The target is the copper chaperone CopZ from Chitinophagaceae.

Target sequence: MKTKSLFFSIAFILFATVSMAQSKTKSAVASEEIKVWGNCGMCKSNIEKAAKEGGATTAVWNKDTHILSVKYPSAKTGSKQIQQKIADAGYDTQDLKGNTEAYMKLDECCQYERKADKKDDKPQSEKN

Starting nanobody, numbered sequentially along the chain: QVQLQESGGGLVQAGDSLRLSCAASGRTSSINIMGWFRQAPGKEREFVAASMDSNYYGDSVKGRFTISRNNAKNTVYLQMNSLKPEDTAVYYCVAVSFPRSSGGPERKRKNYWGQGTQVTVSS

Predicted complex (target, then binder):
């Protein structure tokens, strides 16, 4: 009977839509640039390792620009989770303050000048 | 270039209070951070407190210890309340400076350490 073939056709349409949704979710890779404070090649190694522990599949920090370039599966992690691992290692990020205990334990070359907590990075006289 | 001298350690009973002092001398104008670490026998050095843009504390001392700083005297203090036997350690003062190097935009960190002062808390 032709009605049974119509039910199979509806089922195929539903499967196709589900497959497309899953495919979009699985293929979603975010790219992001995040400012991360640091001074040297040891900072580079530590920052990139922390970013990968936060779920980045690619992490490259530039010591001259202080920009961390990350790629990550957006279904599994996000910017905040990646930045939190970096902050746990003692590195300030654009959105998070590095853990102070970890910062104080870093090697001397890695104890960068931290961003001001609740203060501008510029002299106060420029505001007035 | 910076010398640090701790004082105020001693032997006390559990529950007592102590106040440590650390005076900086020498080229103190570039000191950005002052703080305290401690080291118990057979253990790694542990962060205690730092005075920088704000005051920061290690988890084991938070709520019991208070750091303060007198910039005119280049002196940092550690008020230690509700002392426990686990607080027994040599307490080291640390000062961190960021002197500007010639021709470079970034500052190199330099740490200075005191000789330490013993704190012993008997049960």
């Amino acid at each position: 009977m032709k009605t049974k073939s119509l039910f199979f056709s509806i089922a195929f349409i539903l499967f196709a839509t589900v497959s497309m949704a899953q495919s979009k979710t699985k293929s979603a890779v975010a790219s992001e640039e995040i400012k991360v404070w640091g001074n040297c090649g040891m900072c580079k190694s530590n920052i990139e390792k922390a970013a990968k522990e936060g779920g980045a599949t690619t992490a490259v920090w530039n010591k001259d620009t202080h920009i961390l370039s990350v790629k990550y599966p957006s279904a599994k992690t996000g910017s905040k989770q990646i930045q939190q691992k970096i902050a746990d290692a003692g590195y300030d990020t654009q959105d998070l303050k590095g853990n102070t205990e970890a910062y104080m334990k870093l090697d001397e070359c890695c104890q960068y000048e931290r961003k001001a907590d609740k203060k501008d990075d510029k002299p106060q006289s420029e505001k007035n | 270039q910076v010398q640090l001298q701790e004082s105020g350690g001693g032997l006390v009973q559990a529950g007592d209070s102590l106040r440590l002092s650390c005076a900086a001398s020498g080229r103190t104008s570039s000191i950005n951070i002052m703080g305290w670490f401690r080291q118990a026998p057979g253990k790694e050095r542990e962060f205690v407190a730092a005075s920088m843009d704000s005051n920061y504390y290690g988890d084991s001392v938070k709520g019991r210890f208070t750091i303060s700083r007198n910039n005119a005297k280049n002196t940092v203090y550690l008020q230690m309340n509700s002392l426990k036997p686990e607080d027994t350690a040599v307490y080291y003062c640390v000062a961190v400076s960021f002197p500007r190097s010639s021709g470079g935009p970034e500052r190199k960190r330099k740490n200075y350490w005191g000789q330490g002062t013993q704190v012993t808390v008997s049960s």

Every structure and every effect on binding described here is computed rather than measured.

## Round 1: R107Y

Upon R107Y, the complex with the target is predicted to form about as readily, so the starting design remains the current lead. In the binder's CDR3, R107 lies against target E113 and forms a salt bridge with it, whereas tyrosine only grazes target N39 and E113. The pose shifts: binder F98 leaves target Y112, while binder R109 gains hydrogen bonds to target Y103 and the backbone of Q111 and Y112. These gains may offset the losses.

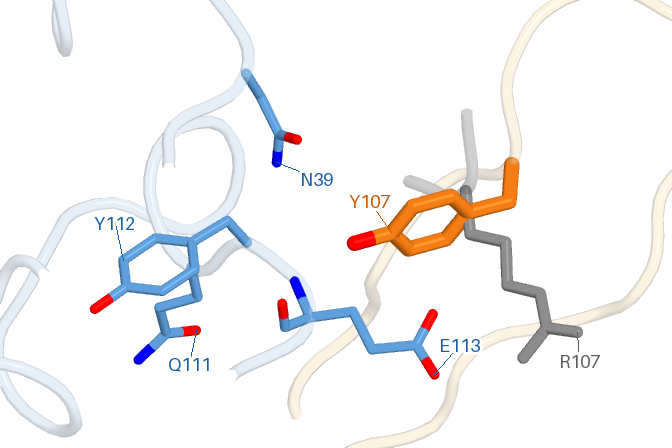
R107Y near target N39, Q111, Y112 and E113, with the old binder laid onto the new pose (old side chain gray, new one orange, target residues blue). In every panel, a dashed line is a polar contact in that particular model; the discussion ignores those that don't recur across predictions.

## Round 2: F98Y and N111S

The F98Y/N111S form of the binder is expected to grip the target less tightly, and is set aside. In the current lead's CDR3, F98 rests against target Y112 and E113, while N111 contacts target E108 and hydrogen-bonds to it through its own backbone. The variant cannot be placed reliably, and the effects of the two edits cannot be separated.

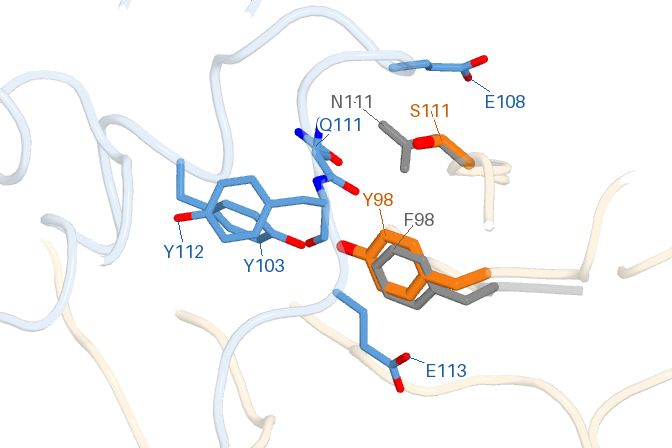
F98Y and N111S laid onto the earlier pose, with target Y103, E108, Q111, Y112 and E113.

## Round 3: F98V

According to the prediction, F98V makes the binder worse at holding the target, so F98 stays. Valine is hydrophobic but shorter than phenylalanine and lacks its flat ring. Its contacts are uncertain, but it probably cannot cover target Y112 and E113 in the same way.

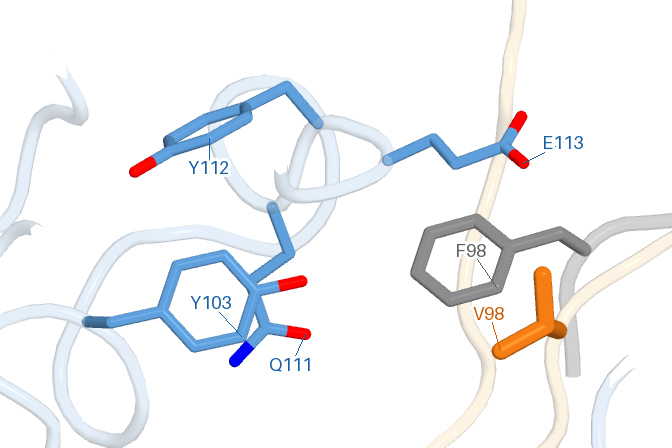
F98V with target Y103, Q111, Y112 and E113.

## Round 4: G58D and R107L

What G58D and R107L together produce is weaker predicted binding, and neither is kept. G58, in the binder's CDR2, just brushes target E101, so aspartate could bring like charges together. Leucine at 107 cannot form the salt bridge to target E113, although losing it was tolerated in round 1. Without a dependable structure for the pair, the cause remains open.

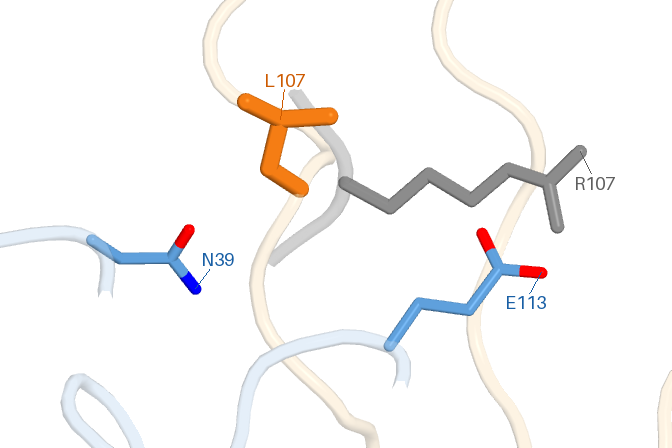
R107L with target N39 and E113.

## Round 5: S54L

With S54L, the modelled complex forms about as readily, and the current lead is unchanged. Binder S54, in CDR2, has no consistent contact with the target to lose. The variant's placement is uncertain, leaving no evidence that leucine finds a hydrophobic partner.

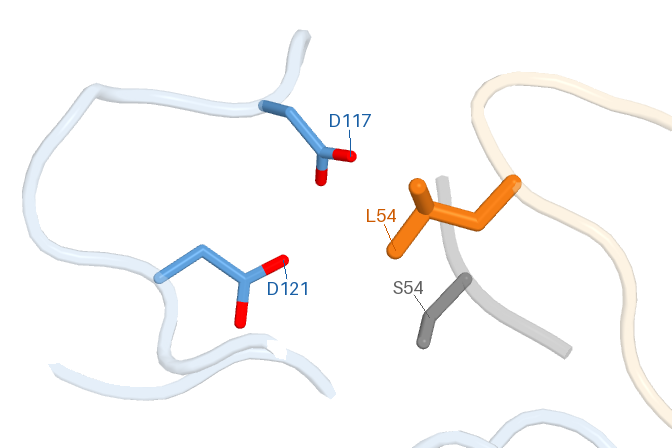
S54L with target D117 and D121.

## Round 6: R109Y

The R109Y form is predicted to grip the target less tightly, and is dropped. R109, in the binder's CDR3, hydrogen-bonds to the backbone of target E108 and to Q111, against which it also packs. A bulky aromatic ring may fit this spot poorly, though no trustworthy pose is available to confirm that.

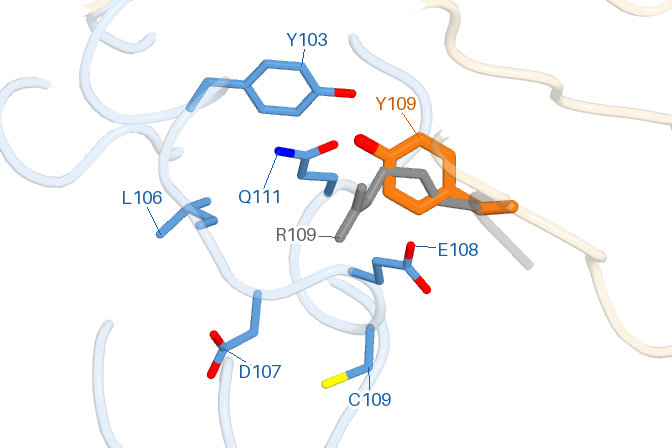
R109Y laid onto the earlier pose, with target Y103, L106, D107, E108, C109 and Q111.

## Round 7: K110S and N111R

According to the prediction, K110S and N111R make the binder better at holding the target, and this CDR3 variant becomes the current lead. Where K110 only skimmed target E108, S110 hydrogen-bonds to it through its backbone. R111 preserves the packing and backbone hydrogen bond that N111 made with E108. It adds hydrogen bonds to the backbone of target M104 and L106, and both packs against and hydrogen-bonds to target Q111.

Arginine's long reach and hydrogen-bond donors suit the backbone carbonyls often exposed near a helix end. That may explain the gain, but neither edit is tested alone.

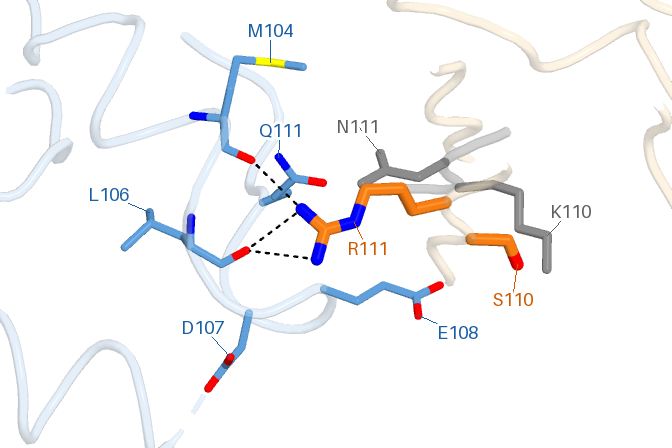
K110S and N111R with target M104, L106, D107, E108 and Q111.

## Round 8: N55E

What N55E produces is essentially unaltered predicted binding, so it is not carried forward. Neither residue at this CDR2 position engages the target consistently. The pose shifts and binder S110 loses its backbone hydrogen bond to target E108, apparently at little cost.

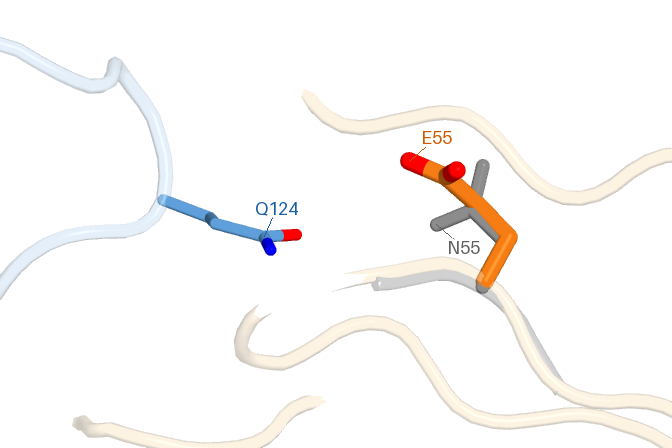
N55E with target Q124, the old binder laid onto the new pose.

## Round 9: A50M and S110T

Upon A50M and S110T, the complex is predicted to form far less readily, and both are discarded. A50, in the binder's CDR2, sits against target M104, where a much longer side chain may not fit. Threonine adds a branch beside the backbone at 110 and could disturb CDR3 near target E108. The variant's pose is unresolved, and either edit or both could be responsible.

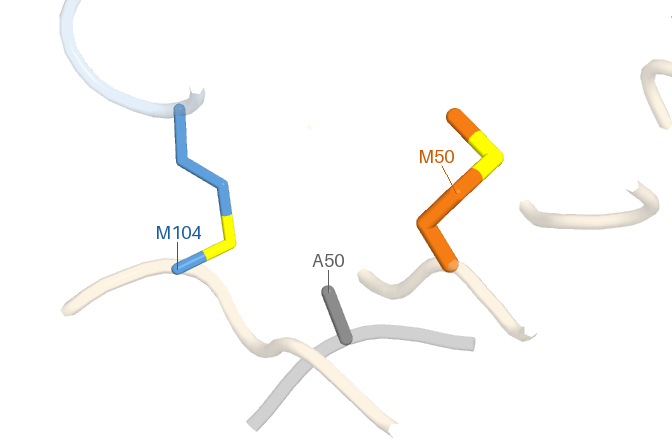
A50M with target M104.

## Round 10: Y56L and R111L

The Y56L/R111L form is computed to grip the target far less tightly, so the current lead stands. Binder Y56, in CDR2, leans on target T100, a contact leucine may not reproduce. At 111, leucine cannot make arginine's side-chain hydrogen bonds to target Q111 and the backbone of M104 and L106. Both losses are plausible causes, but the edits come together and yield no reliable pose.

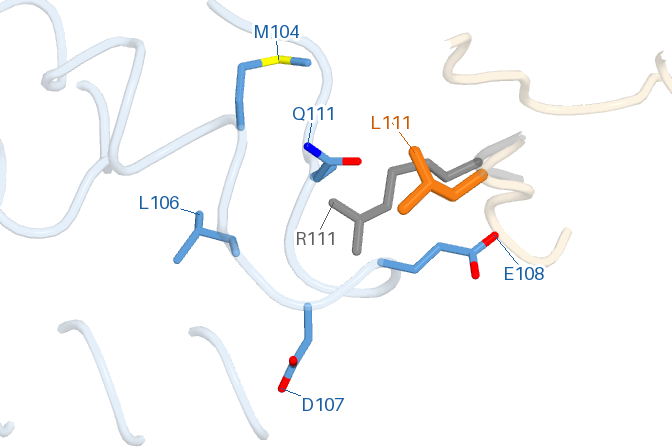
R111L laid onto the earlier pose, with target M104, L106, D107, E108 and Q111.

## Round 11: M52N

According to the prediction, M52N makes the binder far worse at holding the target, so M52 is retained. In the current lead, this CDR2 methionine nestles against target Y103 and R114. The variant's contacts cannot be established, but short, polar asparagine is probably a poor substitute for a flexible, nonpolar chain that can adapt to both neighbours.

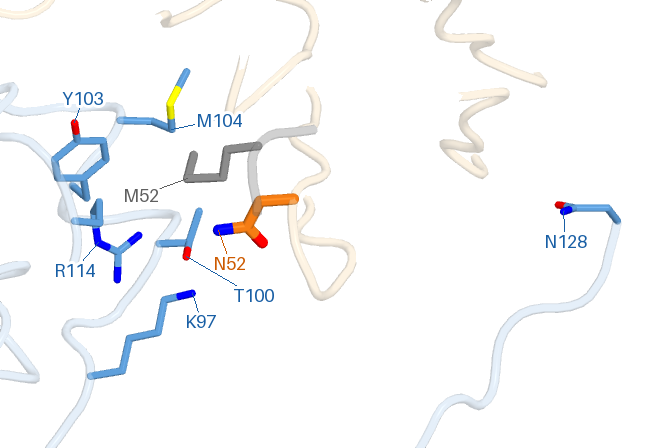
M52N with target K97, T100, Y103, M104, R114 and N128.

## Round 12: R107E

What R107E produces is about the same predicted binding, and R107 stays. The packing and salt bridge with target E113 disappear, and glutamate finds no lasting contact. Since tyrosine was also tolerated here, the salt bridge appears to contribute little.

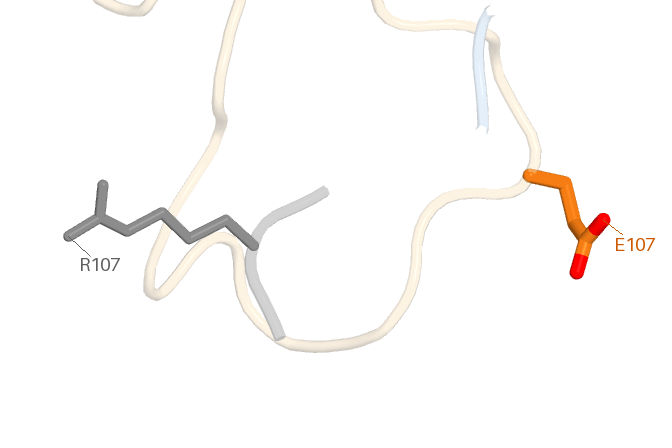
R107E, with the old binder laid onto the new pose and no target residue close enough to draw.

## Round 13: R109P

Upon R109P, the complex is predicted to form far more readily, and the edit joins K110S and N111R in the current lead. Just before the edit, binder R109 lies against target N39, E108 and C109, without the hydrogen bonds it had at the start. Proline instead sits against target C109 and Q111, while binder S110 loses its backbone hydrogen bond to target E108.

The contacts alone do not explain so large a gain. Proline's compact ring restricts the backbone and may hold CDR3 in a favorable shape, which tyrosine in round 6 would not do in the same way.

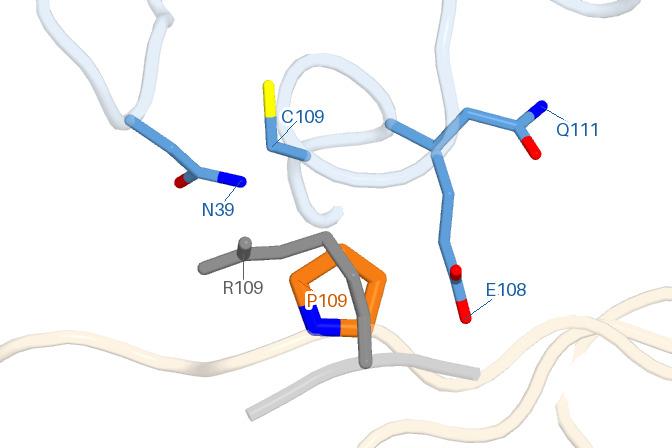
R109P with target N39, E108, C109 and Q111.

## Round 14: N55T

The N55T form is expected to grip the target about as tightly, and is not adopted. Like asparagine and glutamate, threonine makes no persistent target contact here, suggesting that binder position 55 lies outside the working interface.

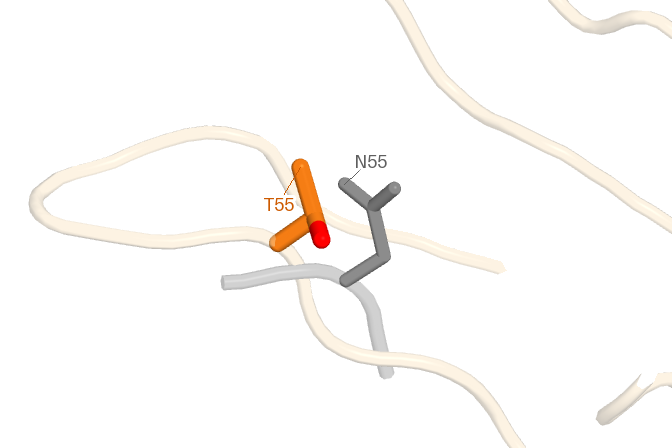
N55T, with no target residue close enough to draw.

## Round 15: I33M

According to the prediction, I33M makes the binder far worse at holding the target, so I33 remains. This CDR1 isoleucine touches target Y103 and M104, whereas methionine keeps only M104. Binder A50 also loses its contact with M104. The branched shape of isoleucine therefore seems to matter beyond its hydrophobicity.

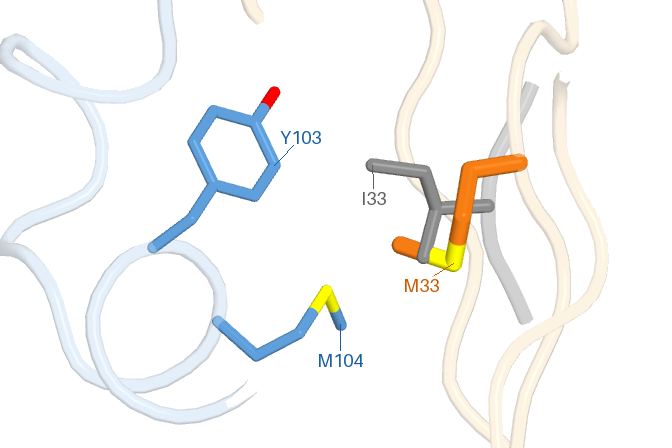
I33M with target Y103 and M104.

## The final design and what the target wants

The best design carries R109P, K110S and N111R. It is predicted to bind far better than the starting nanobody, with moderate confidence in the modelled interface.

Final sequence: QVQLQESGGGLVQAGDSLRLSCAASGRTSSINIMGWFRQAPGKEREFVAASMDSNYYGDSVKGRFTISRNNAKNTVYLQMNSLKPEDTAVYYCVAVSFPRSSGGPERKPSRYWGQGTQVTVSS

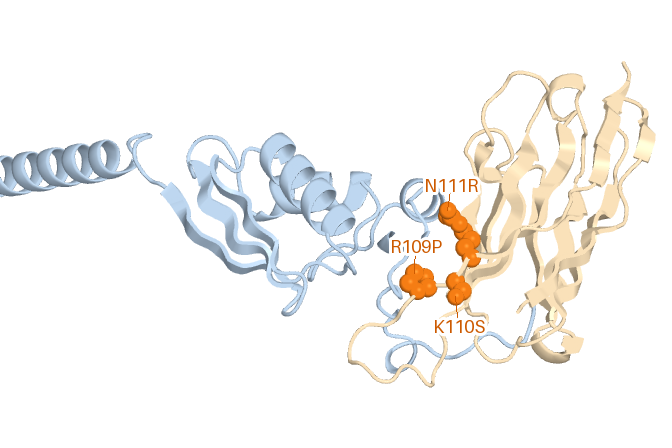
The whole final complex, with the target pale blue, the binder pale orange and the side chains changed by R109P, K110S and N111R as orange spheres.

The predictions favor a closely fitted nonpolar surface around target M104, made by binder I33, A50 and the framework residues F37 and F47. They support a branched side chain at 33, which also reaches target Y103, and a long nonpolar one at 52, against target R114. A small residue at 50 and an aromatic at 56, against target T100, look worth keeping, though both are changed only in paired edits. Binder D53 forms a salt bridge with target K97 but lies near the like charge of target D117, and its value is untested.

In CDR3, the predictions favor phenylalanine at 98 against target Q111, Y112 and E113, and proline at 109 against target C109 and Q111. They also favor serine at 110 together with arginine at 111, whose long side chain hydrogen-bonds to target Q111 and the backbone of M104 and L106.

The edits they argue against are I33M, M52N, F98V and R109Y, along with the pairs F98Y/N111S, G58D/R107L, A50M/S110T and Y56L/R111L. Single edits at binder positions 54, 55 and 107 make little predicted difference, which suggests that close packing and loop shape matter more here than pairing a charge with target E113.